# Shaping a Helical Minibinder Against a Bacterial Pyrophosphokinase

The starting design is an 83-residue minibinder that lays its first two helices against a largely helical face of its target, bacterial 2-amino-4-hydroxy-6-hydroxymethyldihydropteridine pyrophosphokinase. Every structure and outcome here reflects a computed view of the interface, not a laboratory measurement.

Target sequence: MNTVIIGVGSNIDAERNVSVAKRMLGEKLRVLGESKFVRTKPIGSREQQDFLNGSLLIETRLGCKQLKTLLKGVEVSLGRGVGEDRYGPRKMDLDILVWNGEIVDPDVYERGFLRRSVIELCPELEKTLKEGRGAV

Starting binder sequence: SDEEEEEEFISEMLDYFREPMEEAVEEGEMSKERAVQFLKIFMQLGGPEHVEEAIKILRKKFDEEEMEEIEERAREEIEEEEQ

Predicted complex (target, then binder):
Amino acid sequence: MNTVIIGVGSNIDAERNVSVAKRMLGEKLRVLGESKFVRTKPIGSREQQDFLNGSLLIETRLGCKQLKTLLKGVEVSLGRGVGEDRYGPRKMDLDILVWNGEIVDPDVYERGFLRRSVIELCPELEKTLKEGRGAV
Amino acid sequence: SDEEEEEEFISEMLDYFREPMEEAVEEGEMSKERAVQFLKIFMQLGGPEHVEEAIKILRKKFDEEEMEEIEERAREEIEEEEQ
């Protein structure tokens, strides 16, 4: 049994796509907790929509590779687009951030919204994130 | 048994992705790139029967030459990702 924190982000129809992704993931994975979802602004452009970002704490028997494939499946399933880019990057970003208590995505150290969501779901990692350790 | 539970879970996951794939084909929203990504999912999680089912759905959109390209690309991308 594996305990995982998954980062969830979208900046195209973000509220709907995040809602759909959470439903799909909740039907296949045991969701133990959910962080607050926050809007973050893209740097330097009014044409870009704000990102909606949050994280899920889940439990699964899947190995890391299988879970990545499941997450990819959810991203591809949401790839139906409006407009010209039917495969639009950023309709849904699903990333594994923490695997069994180990930080596996270095962006968690570098991006405040990711760090805060990880600490919200796993307070034990606050020391690690302040010390800059935990990369494997 | 754990093996039977894992197989059932994988089958449920593949069924869950089958409907969006069928819908995309029927609505004309299935590009070669998206087809490659769907087929990779079935190849990585399922067995030969799941892959054949996905191919049958995709053949509603793609001819024999296009399907050969899609299958080859899917296998190549999986091999590259496993290195």

On binder helix 1, Phe9, Met13, Tyr16, Phe17 and Pro20 cover a strip of the target that includes Met24, Lys28, Leu62, Leu70, Gly73, Val74 and Ser77. Helix 2 runs alongside, covering target Gln66, Thr69 and Val76. At the edge, binder Glu6 hydrogen-bonds to target Gln66, and binder Glu82 forms a salt bridge with target Lys65.

Each round mutates the running best, initially this design. Residues below belong to the binder unless identified as the target's.

## Along the target helix bearing Gly73 and Val76

Round 1 tries Ile10Val/Ser31Asn/Arg34Lys/Ile41Met. Arg34 hydrogen-bonds to the backbone of target Val76 and Ser77, and Ile41 rests on target Thr69, Gly73 and Val76. Ile10 grazes target Gln66, while Ser31 has no lasting partner. If the binder is mutated this way, it is predicted to bind far less strongly. No reliable complex emerges, and the four effects cannot be separated.

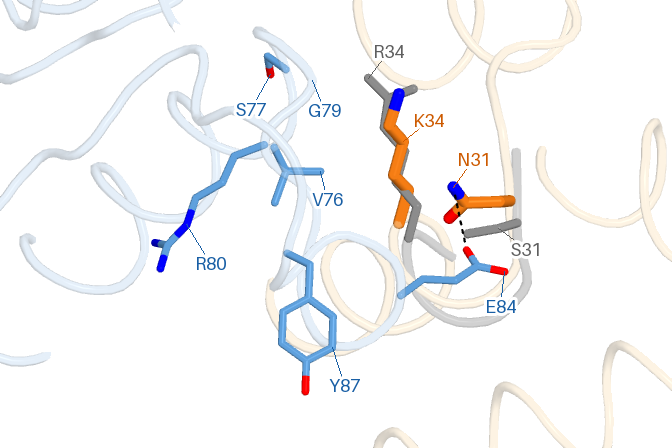
Arg34Lys and Ser31Asn near target Val76, Ser77 and Arg80, with old side chains gray, new ones orange and target residues blue. Throughout, dashed lines are the polar contacts of just the one model drawn; some don't hold up in repeat predictions, and the text doesn't count them.

Round 2 makes Phe38Asp on helix 2, where the ring leans on target Val76. For this variant, predicted affinity falls sharply relative to the running best. The binder finds no definite placement, probably because a carboxylate is costly to strip of water and offers little to a nonpolar valine.

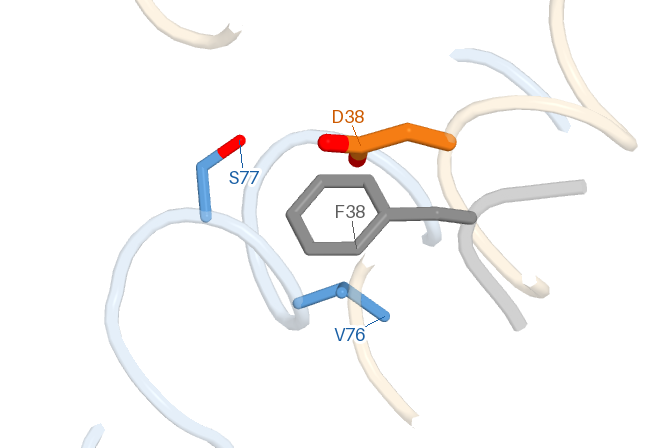
Phe38Asp beside target Val76 and Ser77.

Round 3 tests Phe17Met, replacing a helix 1 ring that lies across target Leu70, Gly73 and Val74. Relative to the running best, the variant is predicted to bind worse, and its position becomes uncertain. Methionine is also hydrophobic, so shape seems to matter: glycine leaves a shallow patch on a helix that a flat ring can cover well.

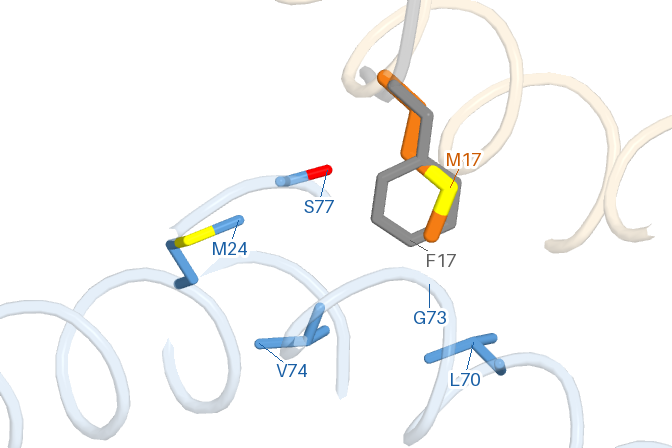
Phe17Met against target Leu70, Gly73 and Val74.

Round 4 introduces Glu29Ala at a loop position with no persistent target contact. The predicted binding outcome, compared with the running best, is a wash, and the mutation is not kept. Alanine likewise finds no partner. The distant salt bridge from Glu82 to target Lys65 disappears, suggesting that it contributes little.

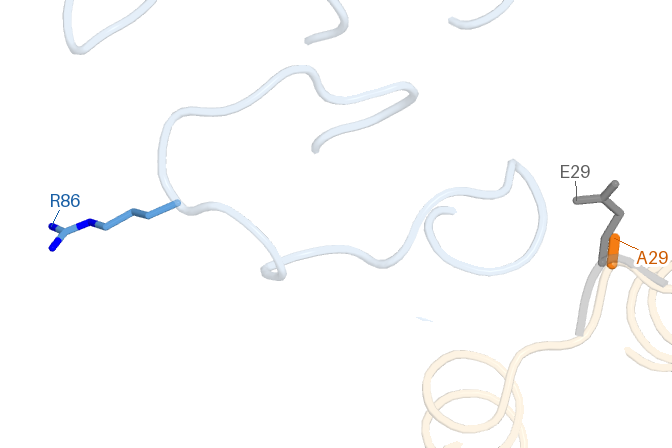
Glu29Ala shown with target Arg86.

Round 5 combines Phe9Met/Pro20Tyr/Arg34Tyr. Phe9 touches target Lys28 and Leu62, Pro20 meets target Ser77, and Arg34 bonds to the backbone at the end of that target helix. Modelled in complex with the target, this variant is seemingly a stronger binder, and it becomes the running best.

Met9 keeps the same partners, Tyr20 extends to target Met24 and Leu78, and Tyr34 trades the hydrogen bonds for contact with target Val82. Glu12 also gains a salt bridge to target Lys28. Broader nonpolar coverage may explain the gain, though no single mutation can claim it.

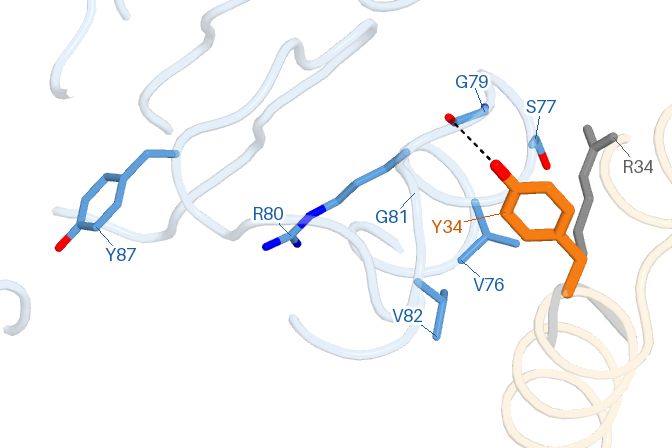
Arg34Tyr beside target Val76, Ser77 and the loop from Gly79 to Val82.

## The central patch and the rim near target Leu62

Round 6 tries Ile10Leu/Phe17Val/Ile41Val/Glu82Asn. Ile10 now contacts target Leu62, Phe17 and Ile41 both border target Gly73, and Glu82 pairs with target Lys65. Following these mutations, the binder is expected to bind much more weakly. It has no convincing docked arrangement. Losing the Phe17 ring is a plausible cause, given round 3.

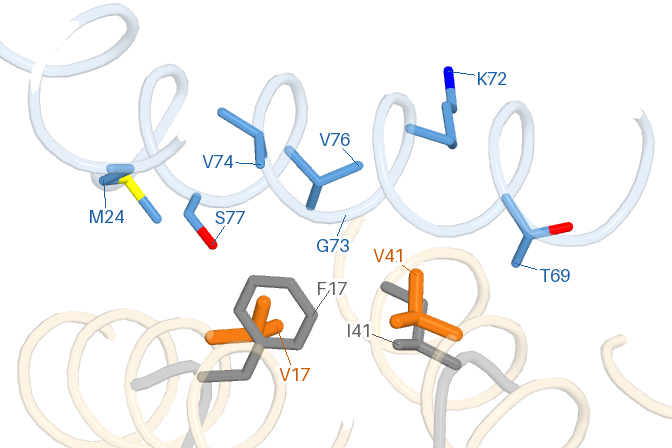
Phe17Val and Ile41Val around target Thr69, Gly73, Val74 and Val76.

Round 7 makes Glu5Asn/Glu6Val/Phe17Ile on helix 1. Glu5 brushes target Arg61, Glu6 engages target Leu62 and Gln66, and Phe17 covers target Met24, Gly73 and Val74. With these changes, the binder is predicted to bind far less strongly. Its placement is unresolved, again consistent with an aliphatic side chain standing in poorly for the ring.

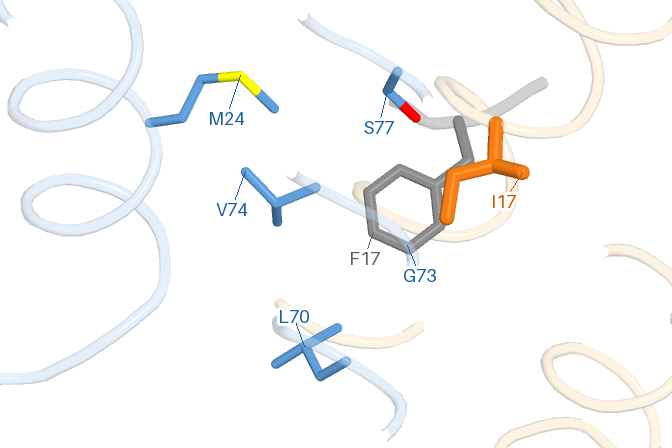
Phe17Ile facing target Met24, Gly73 and Val74.

Round 8 tests Glu6Pro/Glu12Leu/Ile41Met. The glutamates make polar bonds to target Gln66 and Lys28 respectively, and Ile41 sits among target Thr69, Lys72, Gly73 and Val76. Computed affinity falls steeply relative to the running best, with no trustworthy complex to inspect. Proline may disturb the helix, leucine cannot form the salt bridge, and methionine may be too long for its site.

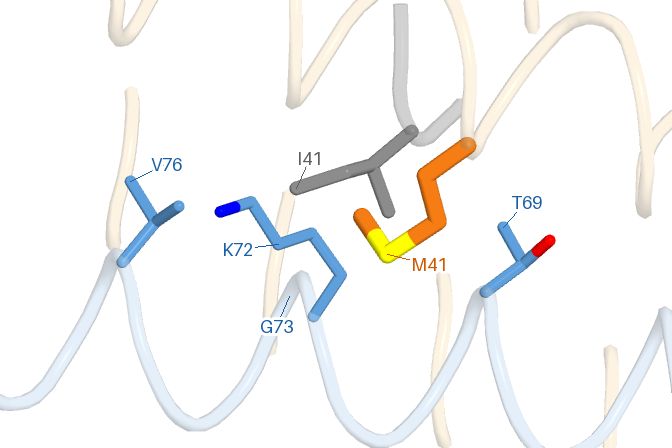
Ile41Met among target Thr69, Lys72, Gly73 and Val76.

Round 9 introduces Glu6Ser/Glu33Lys/Leu45Tyr/Glu82Asn. Leu45, on helix 2, nestles against target Gln66, Thr69 and Leu70. Glu6 and Glu82 bond to target Gln66 and Lys65, while Glu33 has no regular partner. Relative to the running best, this variant is expected to bind much worse. No clear binding mode appears. Tyrosine might crowd the leucine's site, although the polar changes could also matter.

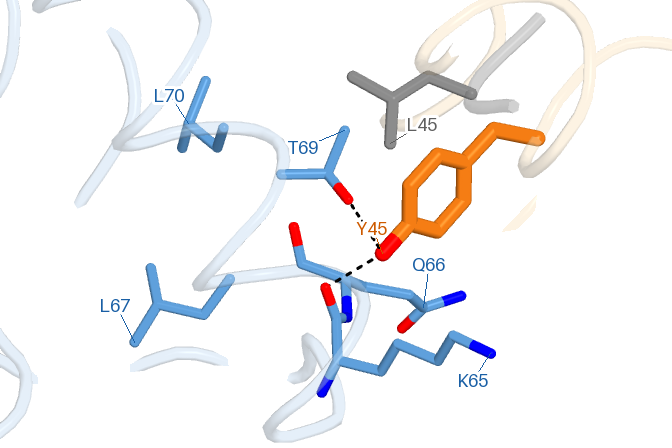
Leu45Tyr beside target Gln66, Thr69 and Leu70.

Round 10 makes Ile41Val alone, shortening the side chain that touches target Thr69, Lys72, Gly73 and Val76. The predicted binding outcome is a gain, and this becomes the running best. Val41 retains contact with target Lys72 and Gly73, and Met9 now reaches target Leu70. The smaller residue may let the helices seat more comfortably. This mutation was also in round 6, showing how a group can conceal a useful member.

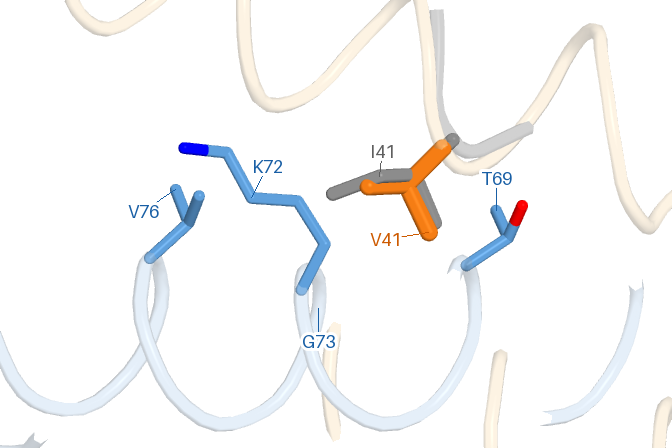
Ile41Val against target Thr69, Lys72, Gly73 and Val76.

## The target's Arg80 loop and the face of binder helix 1

Round 11 tries Glu12Met/Tyr20Arg/Tyr34Arg/Val41Met. Glu12 pairs with target Lys28, Tyr20 covers target Met24 and Ser77, and Val41 meets target Lys72 and Gly73. Tyr34 now hydrogen-bonds to the backbone of target Val76 and Arg80. As modelled, the variant is seemingly a far weaker binder, without a settled orientation. Removing two rings while adding positive charge near target Lys28 and Arg80 may be responsible.

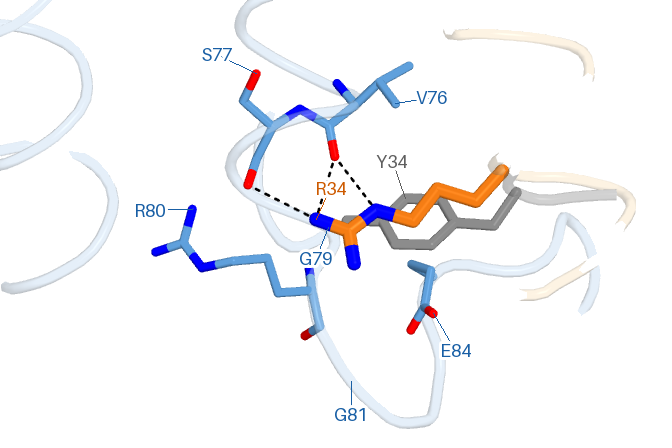
Tyr34Arg near target Val76, Gly79 and Arg80.

Round 12 tests Glu5Trp/Ile10Tyr/Glu29Asp. In the running best, Glu5 and Glu29 form salt bridges with target Arg61 and Arg80, and Ile10 touches target Leu62. Following these mutations, predicted binding is much weaker.

Trp5 and Asp29 still touch the arginines, but neither forms a salt bridge. Tyr10 adds a hydrogen bond to target Gln66, while Leu45 loses target Gln66 and Leu70. The added bulk may be displacing helix 2.

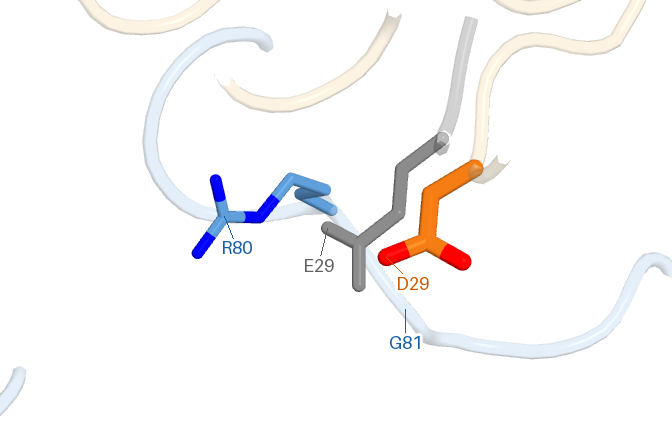
Glu29Asp beside target Arg80 and Gly81.

Round 13 combines Ile10Leu/Met13Phe/Tyr16Ile/Ile78Val. Ile10 contacts target Leu62, and Met13 contacts target Lys28 and Leu70. Tyr16 rests on target Lys28 and hydrogen-bonds to target Glu27, while Ile78, on helix 4, has no stable partner. So mutated, the binder is predicted to bind more strongly, and all four changes are carried forward.

Phe13 keeps methionine's partners and adds target Met24 and Leu29. Ile16 shifts to target Met24, Leu10 stays on target Leu62, and Val78 remains uninvolved. Fuller hydrophobic packing plausibly outweighs the loss of the Tyr16 hydrogen bond and the Glu82 salt bridge, but the credit belongs to the group.

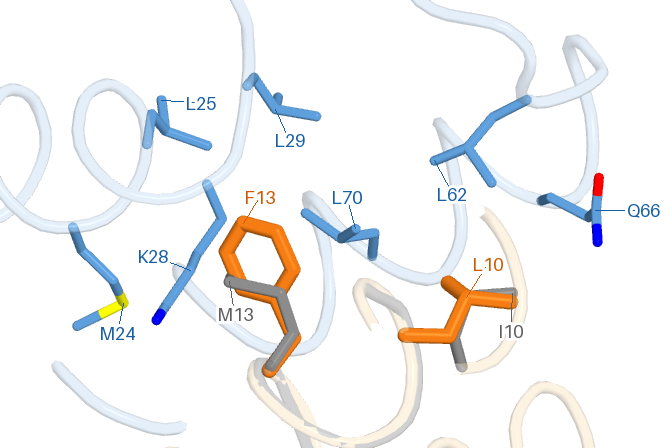
Met13Phe and Ile10Leu with target Met24, Lys28, Leu29, Leu62 and Leu70.

Round 14 makes Met9Leu/Phe17Asn/Tyr20Ser/Tyr34His. Met9 touches target Lys28, Leu29 and Leu62, while the three rings line the target from Gly73 into the loop at Gly81. For this variant, expected affinity falls far below that of the running best. No dependable complex forms, probably because smaller, more polar side chains leave much of that surface uncovered.

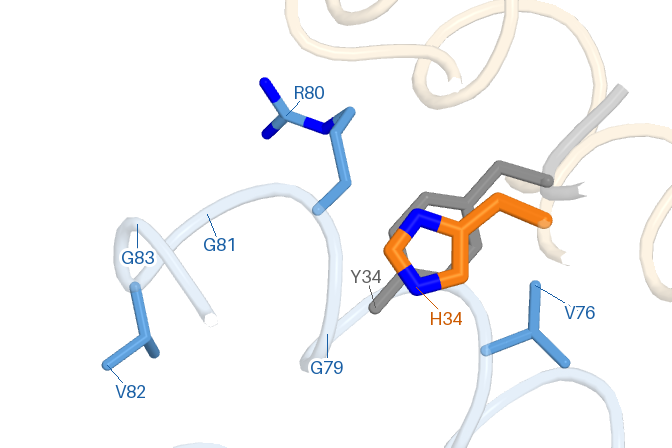
Tyr34His beside target Val76, Gly79, Arg80 and Gly81.

Round 15 introduces Phe13Trp/Ile16Glu/Phe17His. Phe13 sits among target Met24, Lys28, Leu29 and Leu70, Ile16 touches target Met24, and Phe17 covers target Gly73 and Val74. Relative to the running best, this variant is predicted to bind far worse.

Trp13 loses target Met24 and Leu29, and His17 keeps only target Gly73. Glu16 pairs with target Lys28, but Glu12 loses that bridge, and the new carboxylate lies near negatively charged target Glu27. Poorer packing and charge repulsion may both contribute.

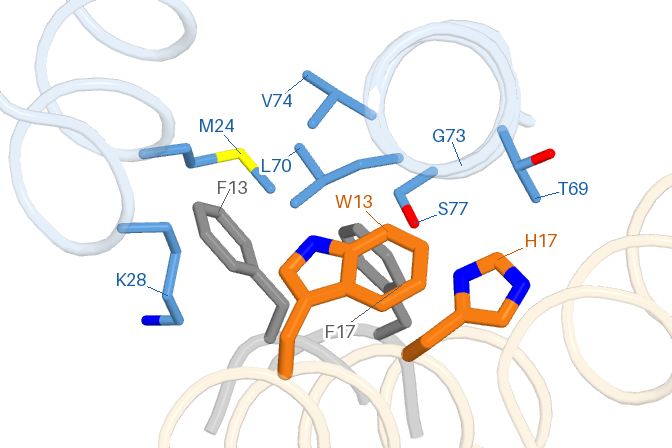
Phe13Trp and Phe17His facing target Met24, Lys28, Leu70, Gly73 and Val74.

Round 16 tries Glu6Val/Phe17Asp/Ala24Leu/Tyr34Ala. Glu6 meets target Leu62, Phe17 covers target Gly73 and Val74, Ala24 skims target Arg80, and Tyr34 lies along the Arg80 loop of the target. The computed outcome against the running best is a large loss.

Asp17 pairs with target Lys28 instead of covering the central patch, and the other new residues make only glancing contacts. Gln44 gains a hydrogen bond to target Thr69, but the new polar bonds apparently cannot replace two rings.

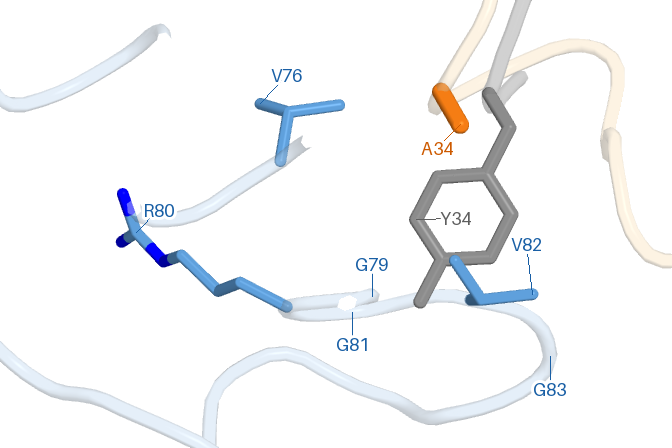
Tyr34Ala with target Val76 and the loop from Gly79 to Gly83.

Round 17 tests Phe13Val/Glu23Met/Glu29Ala/Tyr34Asp. Phe13 fills the space between target Met24 and Leu70. The others converge on target Arg80: Glu23 marginally, Glu29 through a salt bridge, and Tyr34 through packing and a backbone hydrogen bond. The modelled variant is seemingly a much weaker binder and cannot be placed reliably. Weakening both the hydrophobic centre and the hold on the loop is a likely explanation.

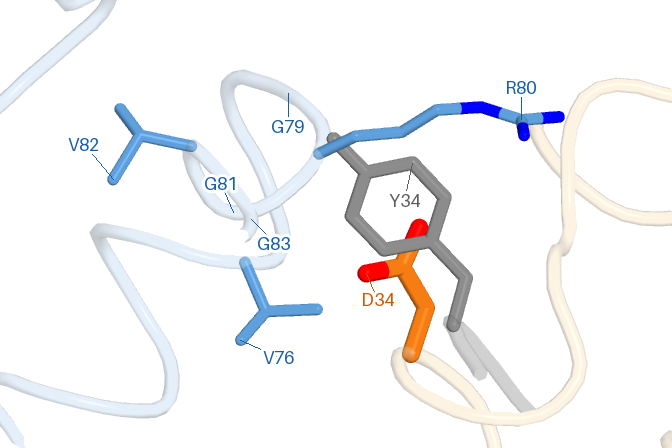
Tyr34Asp near target Val76, Gly79, Arg80 and Gly81.

Round 18 makes Glu6Ile near the start of helix 1, where glutamate rests on target Leu62. Following this mutation, the binder is predicted to bind about as strongly as before, so the running best stands. Ile6 contacts target Arg61 instead, and Phe13 loses touch with target Met24. In this design, the rim position seems not to need its charge.

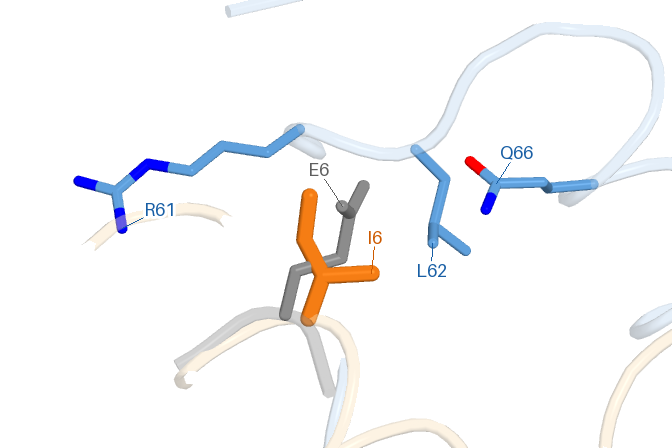
Glu6Ile beside target Arg61, Leu62 and Gln66.

## The interface as a whole

The overall best is the round 13 design, which carries Phe9Met/Ile10Leu/Met13Phe/Tyr16Ile/Pro20Tyr/Arg34Tyr/Ile41Val/Ile78Val. Its interface is modelled with confidence, and it is predicted to bind far better than the starting design.

Final binder sequence: SDEEEEEEMLSEFLDIFREYMEEAVEEGEMSKEYAVQFLKVFMQLGGPEHVEEAIKILRKKFDEEEMEEIEERAREEVEEEEQ

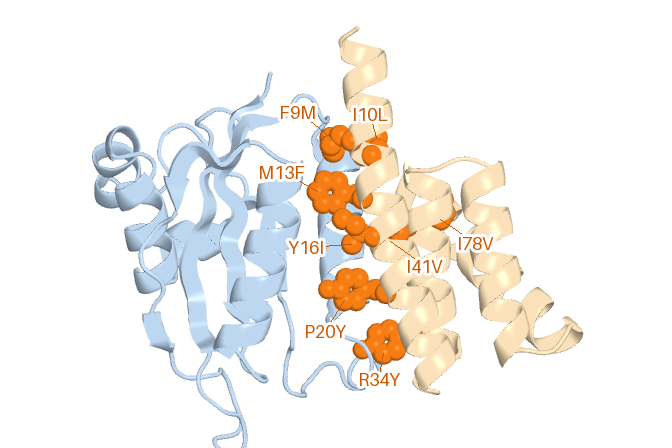
The final complex, with the target pale blue, the binder pale orange and side chains that differ from the start as orange spheres.

The predictions favor an aromatic, hydrophobic face on the binder. The most direct evidence supports Phe17 over target Gly73 and Val74, Phe38 against target Val76, and a compact valine at position 41, since each position was tested alone. Grouped mutations support Phe13 between target Met24 and Leu70, Tyr20 reaching target Leu78, and Tyr34 along the target's Arg80 loop. Aliphatic side chains at positions 9, 10, 16 and 45 complete the face. Around it, acidic residues meet basic partners: Asp2 with target Arg61, Glu12 with target Lys28, and binder Glu27 and Glu29 with target Arg80.

The predictions disfavor every tested replacement of Phe17, along with small or charged residues at the other aromatic positions. They also suggest, less certainly, avoiding side chains bulkier than the final design's at positions 10, 13, 41 and 45, and an acid at position 16 beside target Glu27. The rim tolerates some change, while the centre favors side chains that match the target in both shape and hydrophobicity.